# Nanobody design against an S-protein homolog from Crotonoideae

Target sequence: MSRPFLDDIFHGLAILTILLAAATKAHGDTIVHVLNGLPKGSQALQNDFKSNDTSIPIIRKIMGAGEEYHWKVEGGVEYTCFSVWTSNFQKWTVFEPRRDQNHADVFWVVKEDGFYRSWDNKTWVKKAEWESE

Starting nanobody: QVQLVESGGGLVQPGRSLRLSCAASGYTVSKRINAWYRQAPGKQRELVASISPFDLTDYADSVKGRFTISRDNGKNTVYLQMNSLKPEDTAVYYCNVYLTNYWGQGTQVTVSS

Folding the sequences together gives this model.
């Protein structure tokens, strides 16, 4: 008697816990990761990160090949990056709430042919290419 | 063709101010990192100031608080406001598109009694 009842209660608590964790994640607790995936020995990649919240300062990162920068993005805040590598440049959207906030992570890799995004560090999509003169 | 033309240099006394201009053509100054370099006689060319499309600025330690880089997007022009000039600021000043081979011809700044 009671063991199936207790199992039902535990299953309900487990489901509620999972739903609460999912809801908490959807509140924009996303970690953005930017990796310099340029070839070893490449000139440094310079990234300026700007949010649409003017109270958040612009951050410059000068990144050698293989270096990674990450930060936590609060919900509702958009981030744009301006990237420079040799004579190549691009302005691209690093984090967009409607696109990204339902994911725990947004991964970016900067490569010679462009900018790749993944939400799981496994499936990659090219989202932008370099501009040059 | 990218062209950068500096102006505004001259001979001034210590403590005075100058404003350098870099008129740019062949690219849009608001889309690149623009920089001022300087080269004193017998020395290597050094970065003085830079400004990014997001208006993030960076300065050499020796000029912080005295020099200000800015741009006017409507005139496609980059500026260097140089206040409290010192004899050590004497150099040829060059406008540059950061990390490229696009340079102006330079403008001389001489700070002397």
């Amino acid at each position: 008697m009671s063991r199936p009842f207790l199992d039902d209660i535990f299953h309900g608590l487990a489901i509620l816990t999972i739903l609460l964790a999912a809801a908490t994640k959807a509140h924009g607790d996303t970690i953005v990761h930017v990796l310099n995936g340029l070839p070893k020995g490449s000139q440094a990649l310079q990234n300026d990160f700007k949010s649409n919240d003017t109270s958040i300062p612009i951050i410059r990162k000068i990144m050698g090949a293989g270096e990674e920068y990450h930060w936590k993005v609060e919900g509702g805040v958009e981030y744009t990056c301006f990237s420079v590598w040799t004579s190549n440049f691009q302005k691209w959207t690093v984090f967009e709430p409607r696109r990204d906030q339902n994911h725990a992570d947004v991964f970016w890799v900067v490569k010679e042919d462009g900018f790749y995004r993944s939400w799981d560090n496994k499936t990659w999509v090219k989202k932008a290419e370099w501009e040059s003169e | 063709q990218v062209q950068l033309v500096e102006s505004g240099g001259g001979l001034v006394q210590p403590g005075r101010s100058l404003r350098l201009s870099c008129a740019a053509s062949g690219y849009t100054v608001s889309k690149r990192i623009n920089a001022w370099y300087r080269q004193a006689p017998g020395k290597q060319r050094e970065l003085v100031a830079s400004i990014s499309p997001f208006d993030l600025t960076d300065y050499a330690d020796s000029v912080k608080g005295r020099f200000t880089i800015s741009r006017d997007n409507g005139k496609n022009t980059v500026y260097l406001q140089m206040n409290s000039l010192k004899p050590e600021d004497t150099a040829v000043y060059y406008c540059n598109v950061y990390l490229t081979n696009y340079w102006g011809q330079g403008t001389q700044v001489t700070v002397s009694s």

The site lies mainly on the target's strands, where hydrophobic Ile58, Phe82, Val84 and Phe89 sit among charged Asp48, Lys50, Arg60 and Lys91. The nanobody initially meets it with CDR1 and CDR2, while CDR3 touches the target's loop residues Ser87 and Glu133. Numbering is sequential along each chain and follows no antibody scheme. All structures and outcomes here come from computation, not from measurement.

## Phenylalanine 54 to glycine

This variant is a far poorer predicted binder than the start. Phe54, in CDR2, lies against the target's Asp48, Lys50, Ile58, Thr80, Cys81, Phe82 and Lys91. Glycine offers no side chain to fill that space, and the complex cannot be modelled reliably, suggesting that the ring is an anchor.

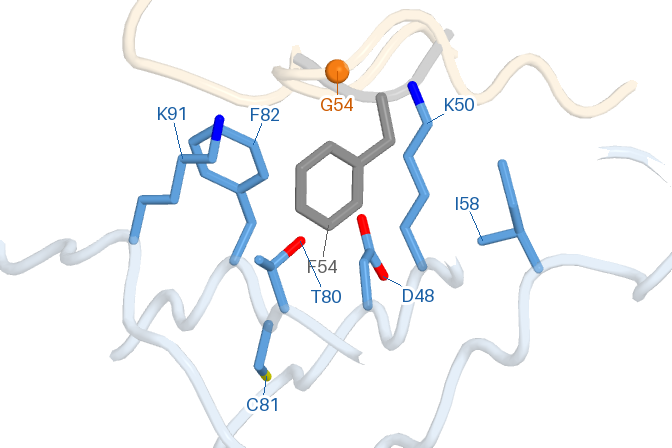
Phenylalanine 54 to glycine near target Ile58, Phe82 and Lys91, with the old side chain gray, the new residue orange and the target's residues blue. Dashes in these pictures mark polar contacts in a single prediction; the discussion ignores those that don't recur across predictions.

## Isoleucine 33 to glutamine

Predicted binding is greatly improved, and the change is kept. In CDR1, isoleucine rests on the target's Phe82 and Val84. Glutamine gives up Val84 but retains Phe82 and hydrogen-bonds to the target's Gln46. Its polar tip seems well suited to the edge of this hydrophobic patch.

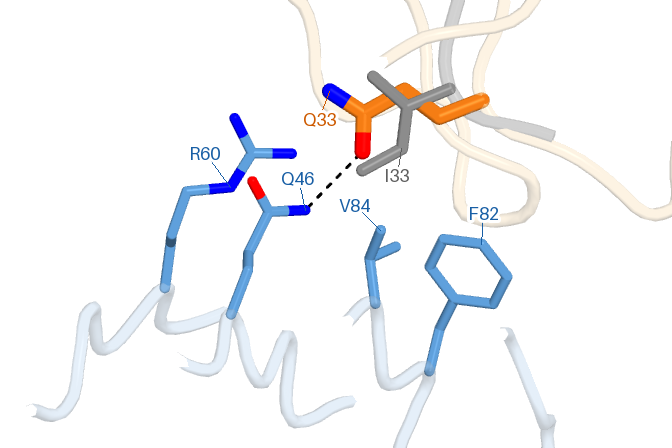
Isoleucine 33 to glutamine, with target Gln46, Phe82 and Val84.

## Phenylalanine 54 to tyrosine and leucine 99 to arginine

The pair gives a better predicted binder and becomes the best design so far. Tyr54 preserves the ring's packing and adds hydrogen bonds to the target's Thr80 and the backbone of Cys81 and Phe82. In CDR3, Arg99 trades leucine's contact with the target's Thr86 for packing against Gln43 and Val84, and hydrogen-bonds to Gln43 and the backbone of Ala44 and Val84. This variant alone cannot divide the credit.

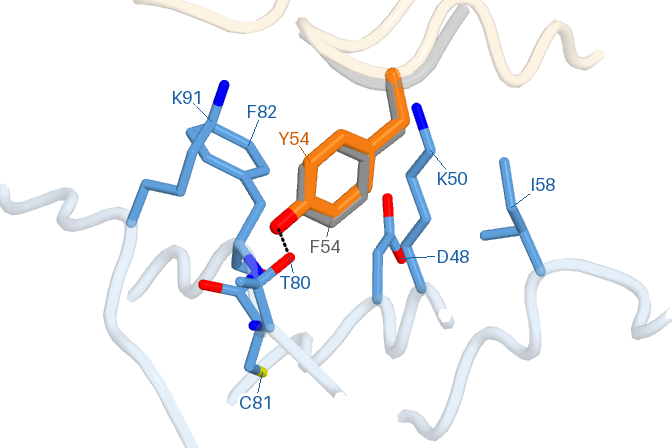
Phenylalanine 54 to tyrosine, with target Thr80, Cys81 and Phe82.

## Serine 52 to aspartate and leucine 56 to phenylalanine

Predicted binding is sharply reduced. Ser52 by now only grazes the target, and aspartate, though it contacts the target's Phe82, brings a negative charge close to Asp48. Phe56 meets the target's Ile58 and Arg60 as leucine does. The binder's Arg32 and Arg99 also lose hydrogen bonds. Repulsion is a plausible cause, but the larger ring may contribute.

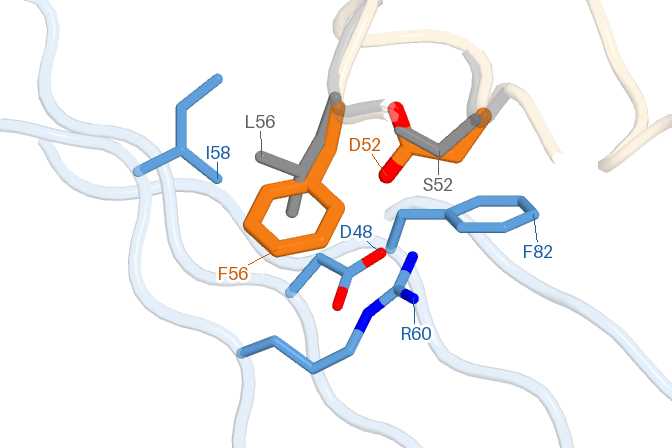
Serine 52 to aspartate and leucine 56 to phenylalanine, with target Asp48, Ile58 and Arg60.

## Glutamine 33 to valine

The result is a much poorer predicted binder. Short, nonpolar valine loses the hydrogen bond to the target's Gln46 and the packing on Phe82, and the binder's Arg99 lets go of Gln43. New contacts from the binder's Thr28 to the target's Glu133, and from Lys31 to Phe89, apparently do not compensate.

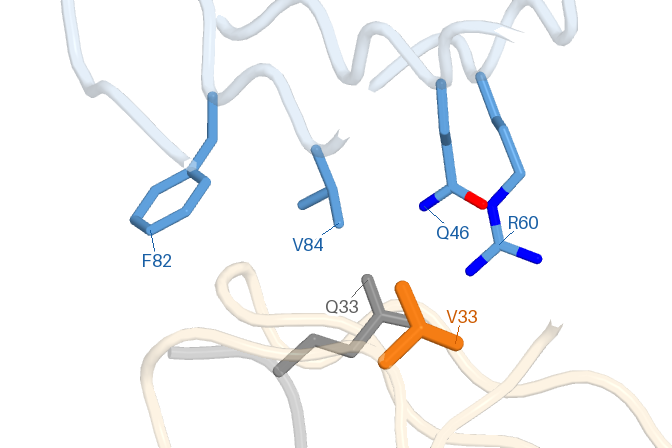
Glutamine 33 to valine, with target Gln46 and Phe82.

## Glycine 26 to alanine and arginine 32 to threonine

These CDR1 changes greatly reduce predicted binding. Position 26 hardly reaches the target's Glu133 either way. Thr32 still contacts the target's Phe89 but lacks arginine's hydrogen bond to the Ser87 backbone, and the binder's Arg99 loses bonds to Gln43 and Val84. The shorter side chain may be responsible, though losing glycine's flexibility could also matter.

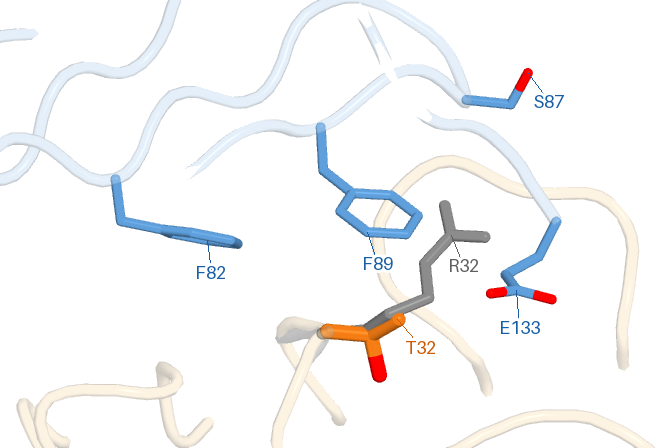
Arginine 32 to threonine, with target Ser87 and Phe89.

## Proline 53 to leucine and tyrosine 54 to glutamine

This is a far poorer predicted binder, with no dependable modelled arrangement. The changes remove a rigid proline resting on the target's Phe82 and the broadly packed ring beside it. Either loss could unsettle CDR2.

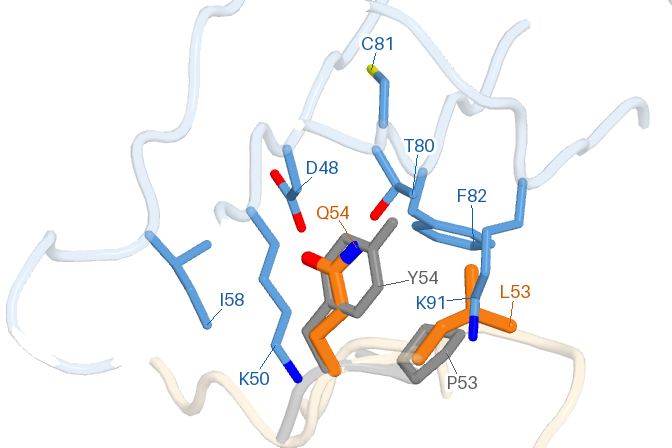
Proline 53 to leucine and tyrosine 54 to glutamine, laid onto the earlier design's pose near target Thr80 and Phe82.

## Serine 52 to asparagine

Predicted binding is improved, making this the best design so far. Where serine only brushes the surface, asparagine hydrogen-bonds to the target's Asp48 and packs against Phe82. It is about the size of aspartate but neutral and able to donate a hydrogen bond, which probably suits the acidic neighbour.

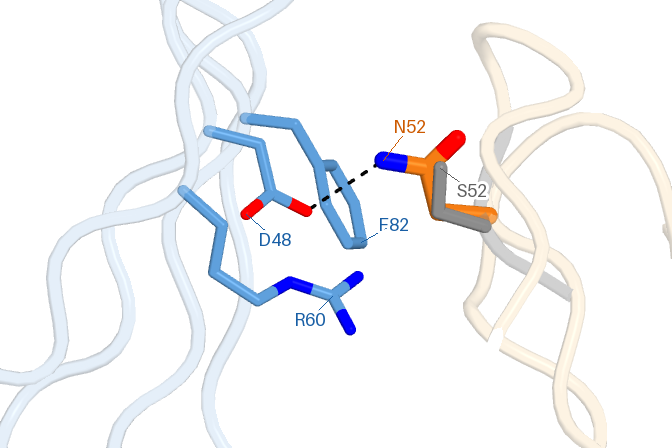
Serine 52 to asparagine, with target Asp48 and Phe82.

## Tyrosine 54 to histidine

Predicted binding is reduced by a wide margin. Histidine retains much of the packing, but loses the target's Asp48 and Ile58 along with tyrosine's hydrogen bonds. Its smaller, more polar ring seems to fill the space less well.

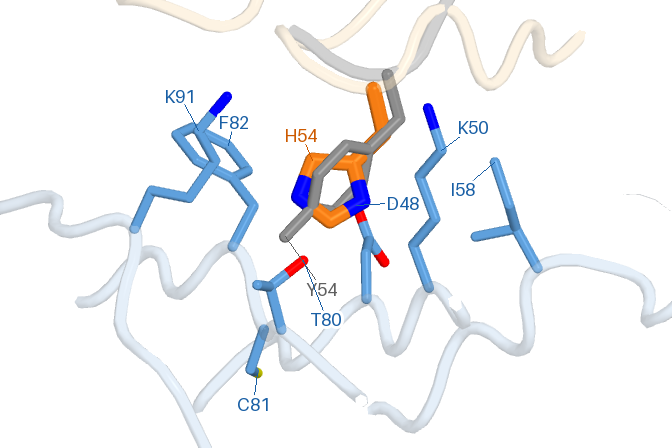
Tyrosine 54 to histidine, with target Asp48, Ile58 and Phe82.

## Tyrosine 54 to phenylalanine

Predicted binding is essentially unchanged, and tyrosine stays. Phenylalanine packs against the same target residues without the hydrogen bonds, so the six-membered ring appears to matter more than the hydroxyl. This suggests that Arg99 supplied much of the earlier paired gain.

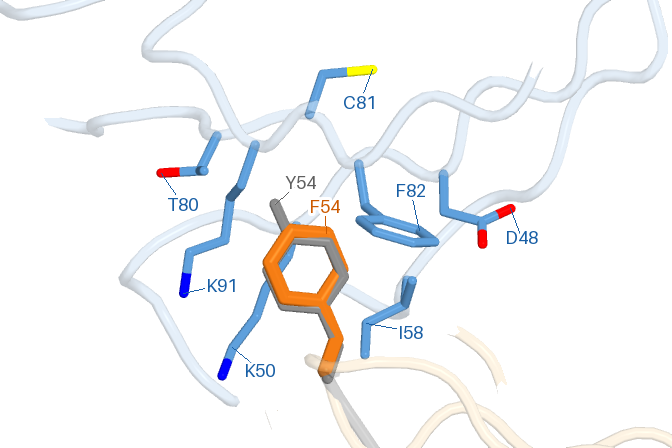
Tyrosine 54 to phenylalanine, with target Thr80, Cys81 and Phe82.

## Threonine 100 to leucine and tyrosine 102 to methionine

These CDR3 changes leave predicted binding about level and are not kept. Leucine weakens threonine's contact with the target's Ser87, while neither residue at 102 now touches the target consistently. The binder's Tyr98 and Arg99 gain packing on the target's Val84 and Thr86 respectively, perhaps offsetting the loss.

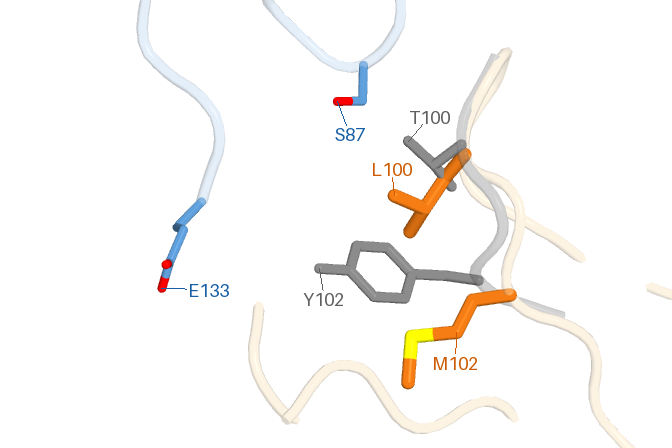
Threonine 100 to leucine and tyrosine 102 to methionine, with target Ser87 and Glu133.

## Leucine 56 to valine

Valine makes a poorer predicted binder. It keeps the target's Ile58 but loses Arg60, and the binder's Tyr54 loses packing on Thr80. Leucine's extra reach probably helps seat CDR2.

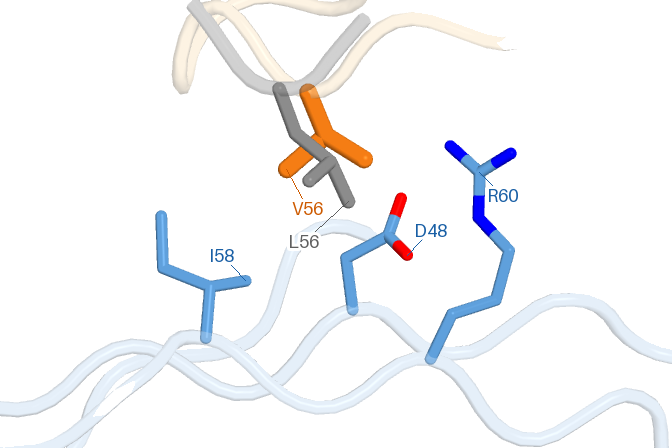
Leucine 56 to valine, with target Ile58 and Arg60.

## Serine 50 to glutamate and leucine 56 to isoleucine

Predicted binding falls steeply. Glu50 forms a salt bridge with the target's Arg60, which serine scarcely touches, while Ile56 keeps Ile58 and exchanges Arg60 for Asp48. As with valine at 56, the binder's Tyr54 loses packing on Thr80, hinting that branching near the backbone fits badly. Neither change is isolated, but a salt bridge does not guarantee a gain.

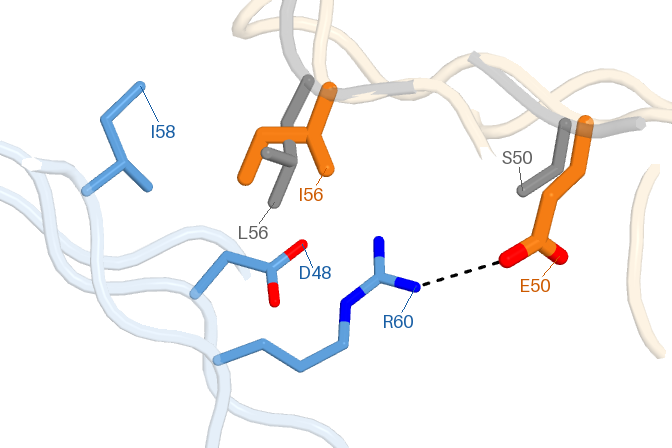
Serine 50 to glutamate and leucine 56 to isoleucine, with target Asp48, Ile58 and Arg60.

## Arginine 32 to alanine and tyrosine 54 to lysine

The variant is a far poorer predicted binder, and its placement is uncertain. Alanine removes the side chain that meets the target's Ser87 and Phe89. Lysine replaces the ring with a positive charge where the target already has Lys50 and Lys91. Both may contribute.

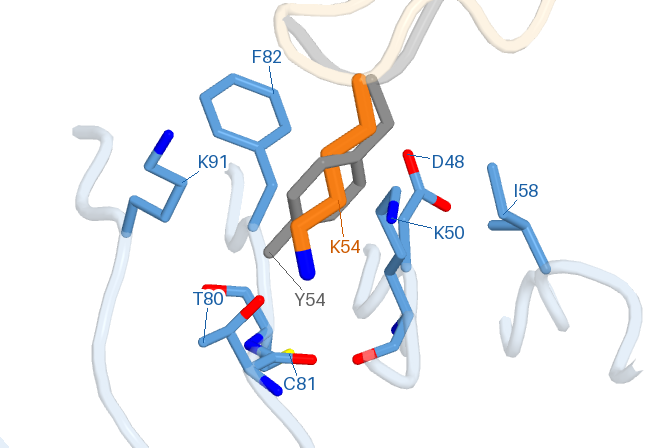
Tyrosine 54 to lysine, laid onto the earlier design's pose near target Lys50 and Lys91.

## Glutamine 33 to leucine

Predicted binding is reduced. Leucine only skims the target's Gln46, Arg60 and Phe82, and the binder's Arg99 loses packing on Val84. Like isoleucine and valine, it cannot hydrogen-bond to Gln46, which may explain why all three trail glutamine.

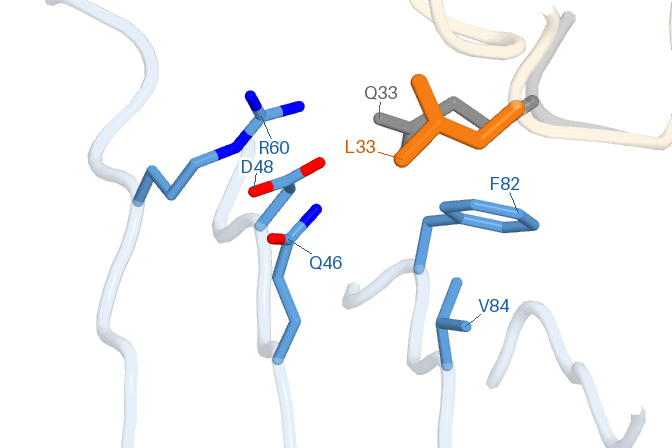
Glutamine 33 to leucine, with target Gln46, Arg60 and Phe82.

## Lysine 31 to isoleucine

There is no clear change in predicted binding, so lysine stays. Isoleucine turns a glancing CDR1 contact with the target's Phe89 into proper packing. The contacts do not explain why this brings no gain.

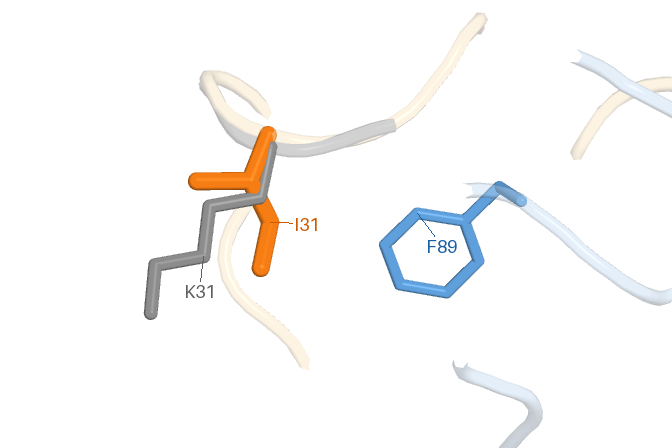
Lysine 31 to isoleucine, with target Phe89.

## Arginine 99 to phenylalanine

Phenylalanine gives a much poorer predicted binder. It still packs against the target's Val84, but loses Gln43 and all of arginine's hydrogen bonds. The target's Arg60 also gains a bond from the binder's Gln33 while losing contact with Leu56. This position seems to need hydrogen-bond donors as well as bulk.

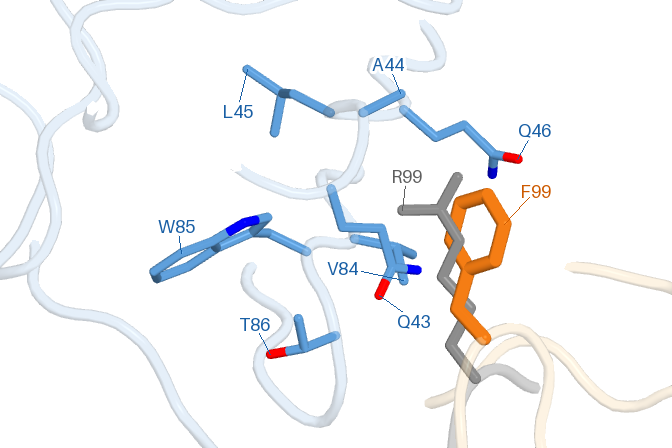
Arginine 99 to phenylalanine, with target Gln43, Ala44 and Val84.

## The resulting design

Best design overall: QVQLVESGGGLVQPGRSLRLSCAASGYTVSKRQNAWYRQAPGKQRELVASINPYDLTDYADSVKGRFTISRDNGKNTVYLQMNSLKPEDTAVYYCNVYRTNYWGQGTQVTVSS

It carries isoleucine 33 to glutamine, serine 52 to asparagine, phenylalanine 54 to tyrosine and leucine 99 to arginine. It is a far better predicted binder than the start, with a confidently modelled interface.

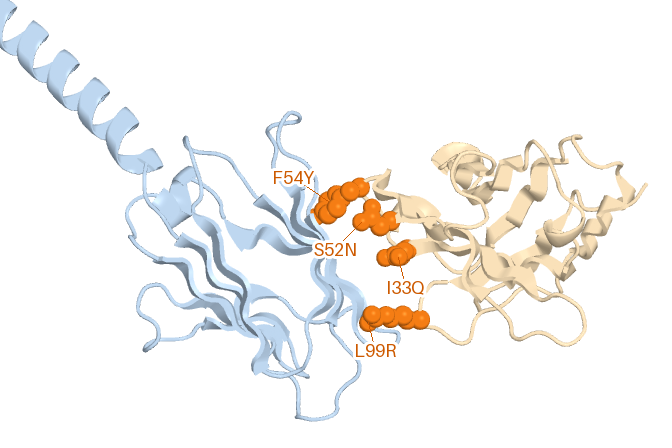
The final complex, with the target pale blue, the nanobody pale orange and the side chains that differ from the start as orange spheres.

## What this target wants

The predictions favor tyrosine or phenylalanine at binder position 54, packed among the target's Ile58, Thr80, Phe82 and nearby charged residues. Around it, they favor side chains that both pack and hydrogen-bond: Gln33 to the target's Gln46, Asn52 to Asp48, and Arg99 to Gln43 and the backbone of Ala44 and Val84. Leucine is preferred at 56, spanning the target's Ile58 and Arg60. The binder's Arg32 and Pro53 look worth keeping, though neither was changed alone, while positions 31, 100 and 102 appear more tolerant.

The predictions disfavor losing the six-membered ring at 54, nonpolar residues at 33 or 99, and valine at 56. Evidence from paired changes also cautions against isoleucine at 56 and a negative charge beside the target's Asp48.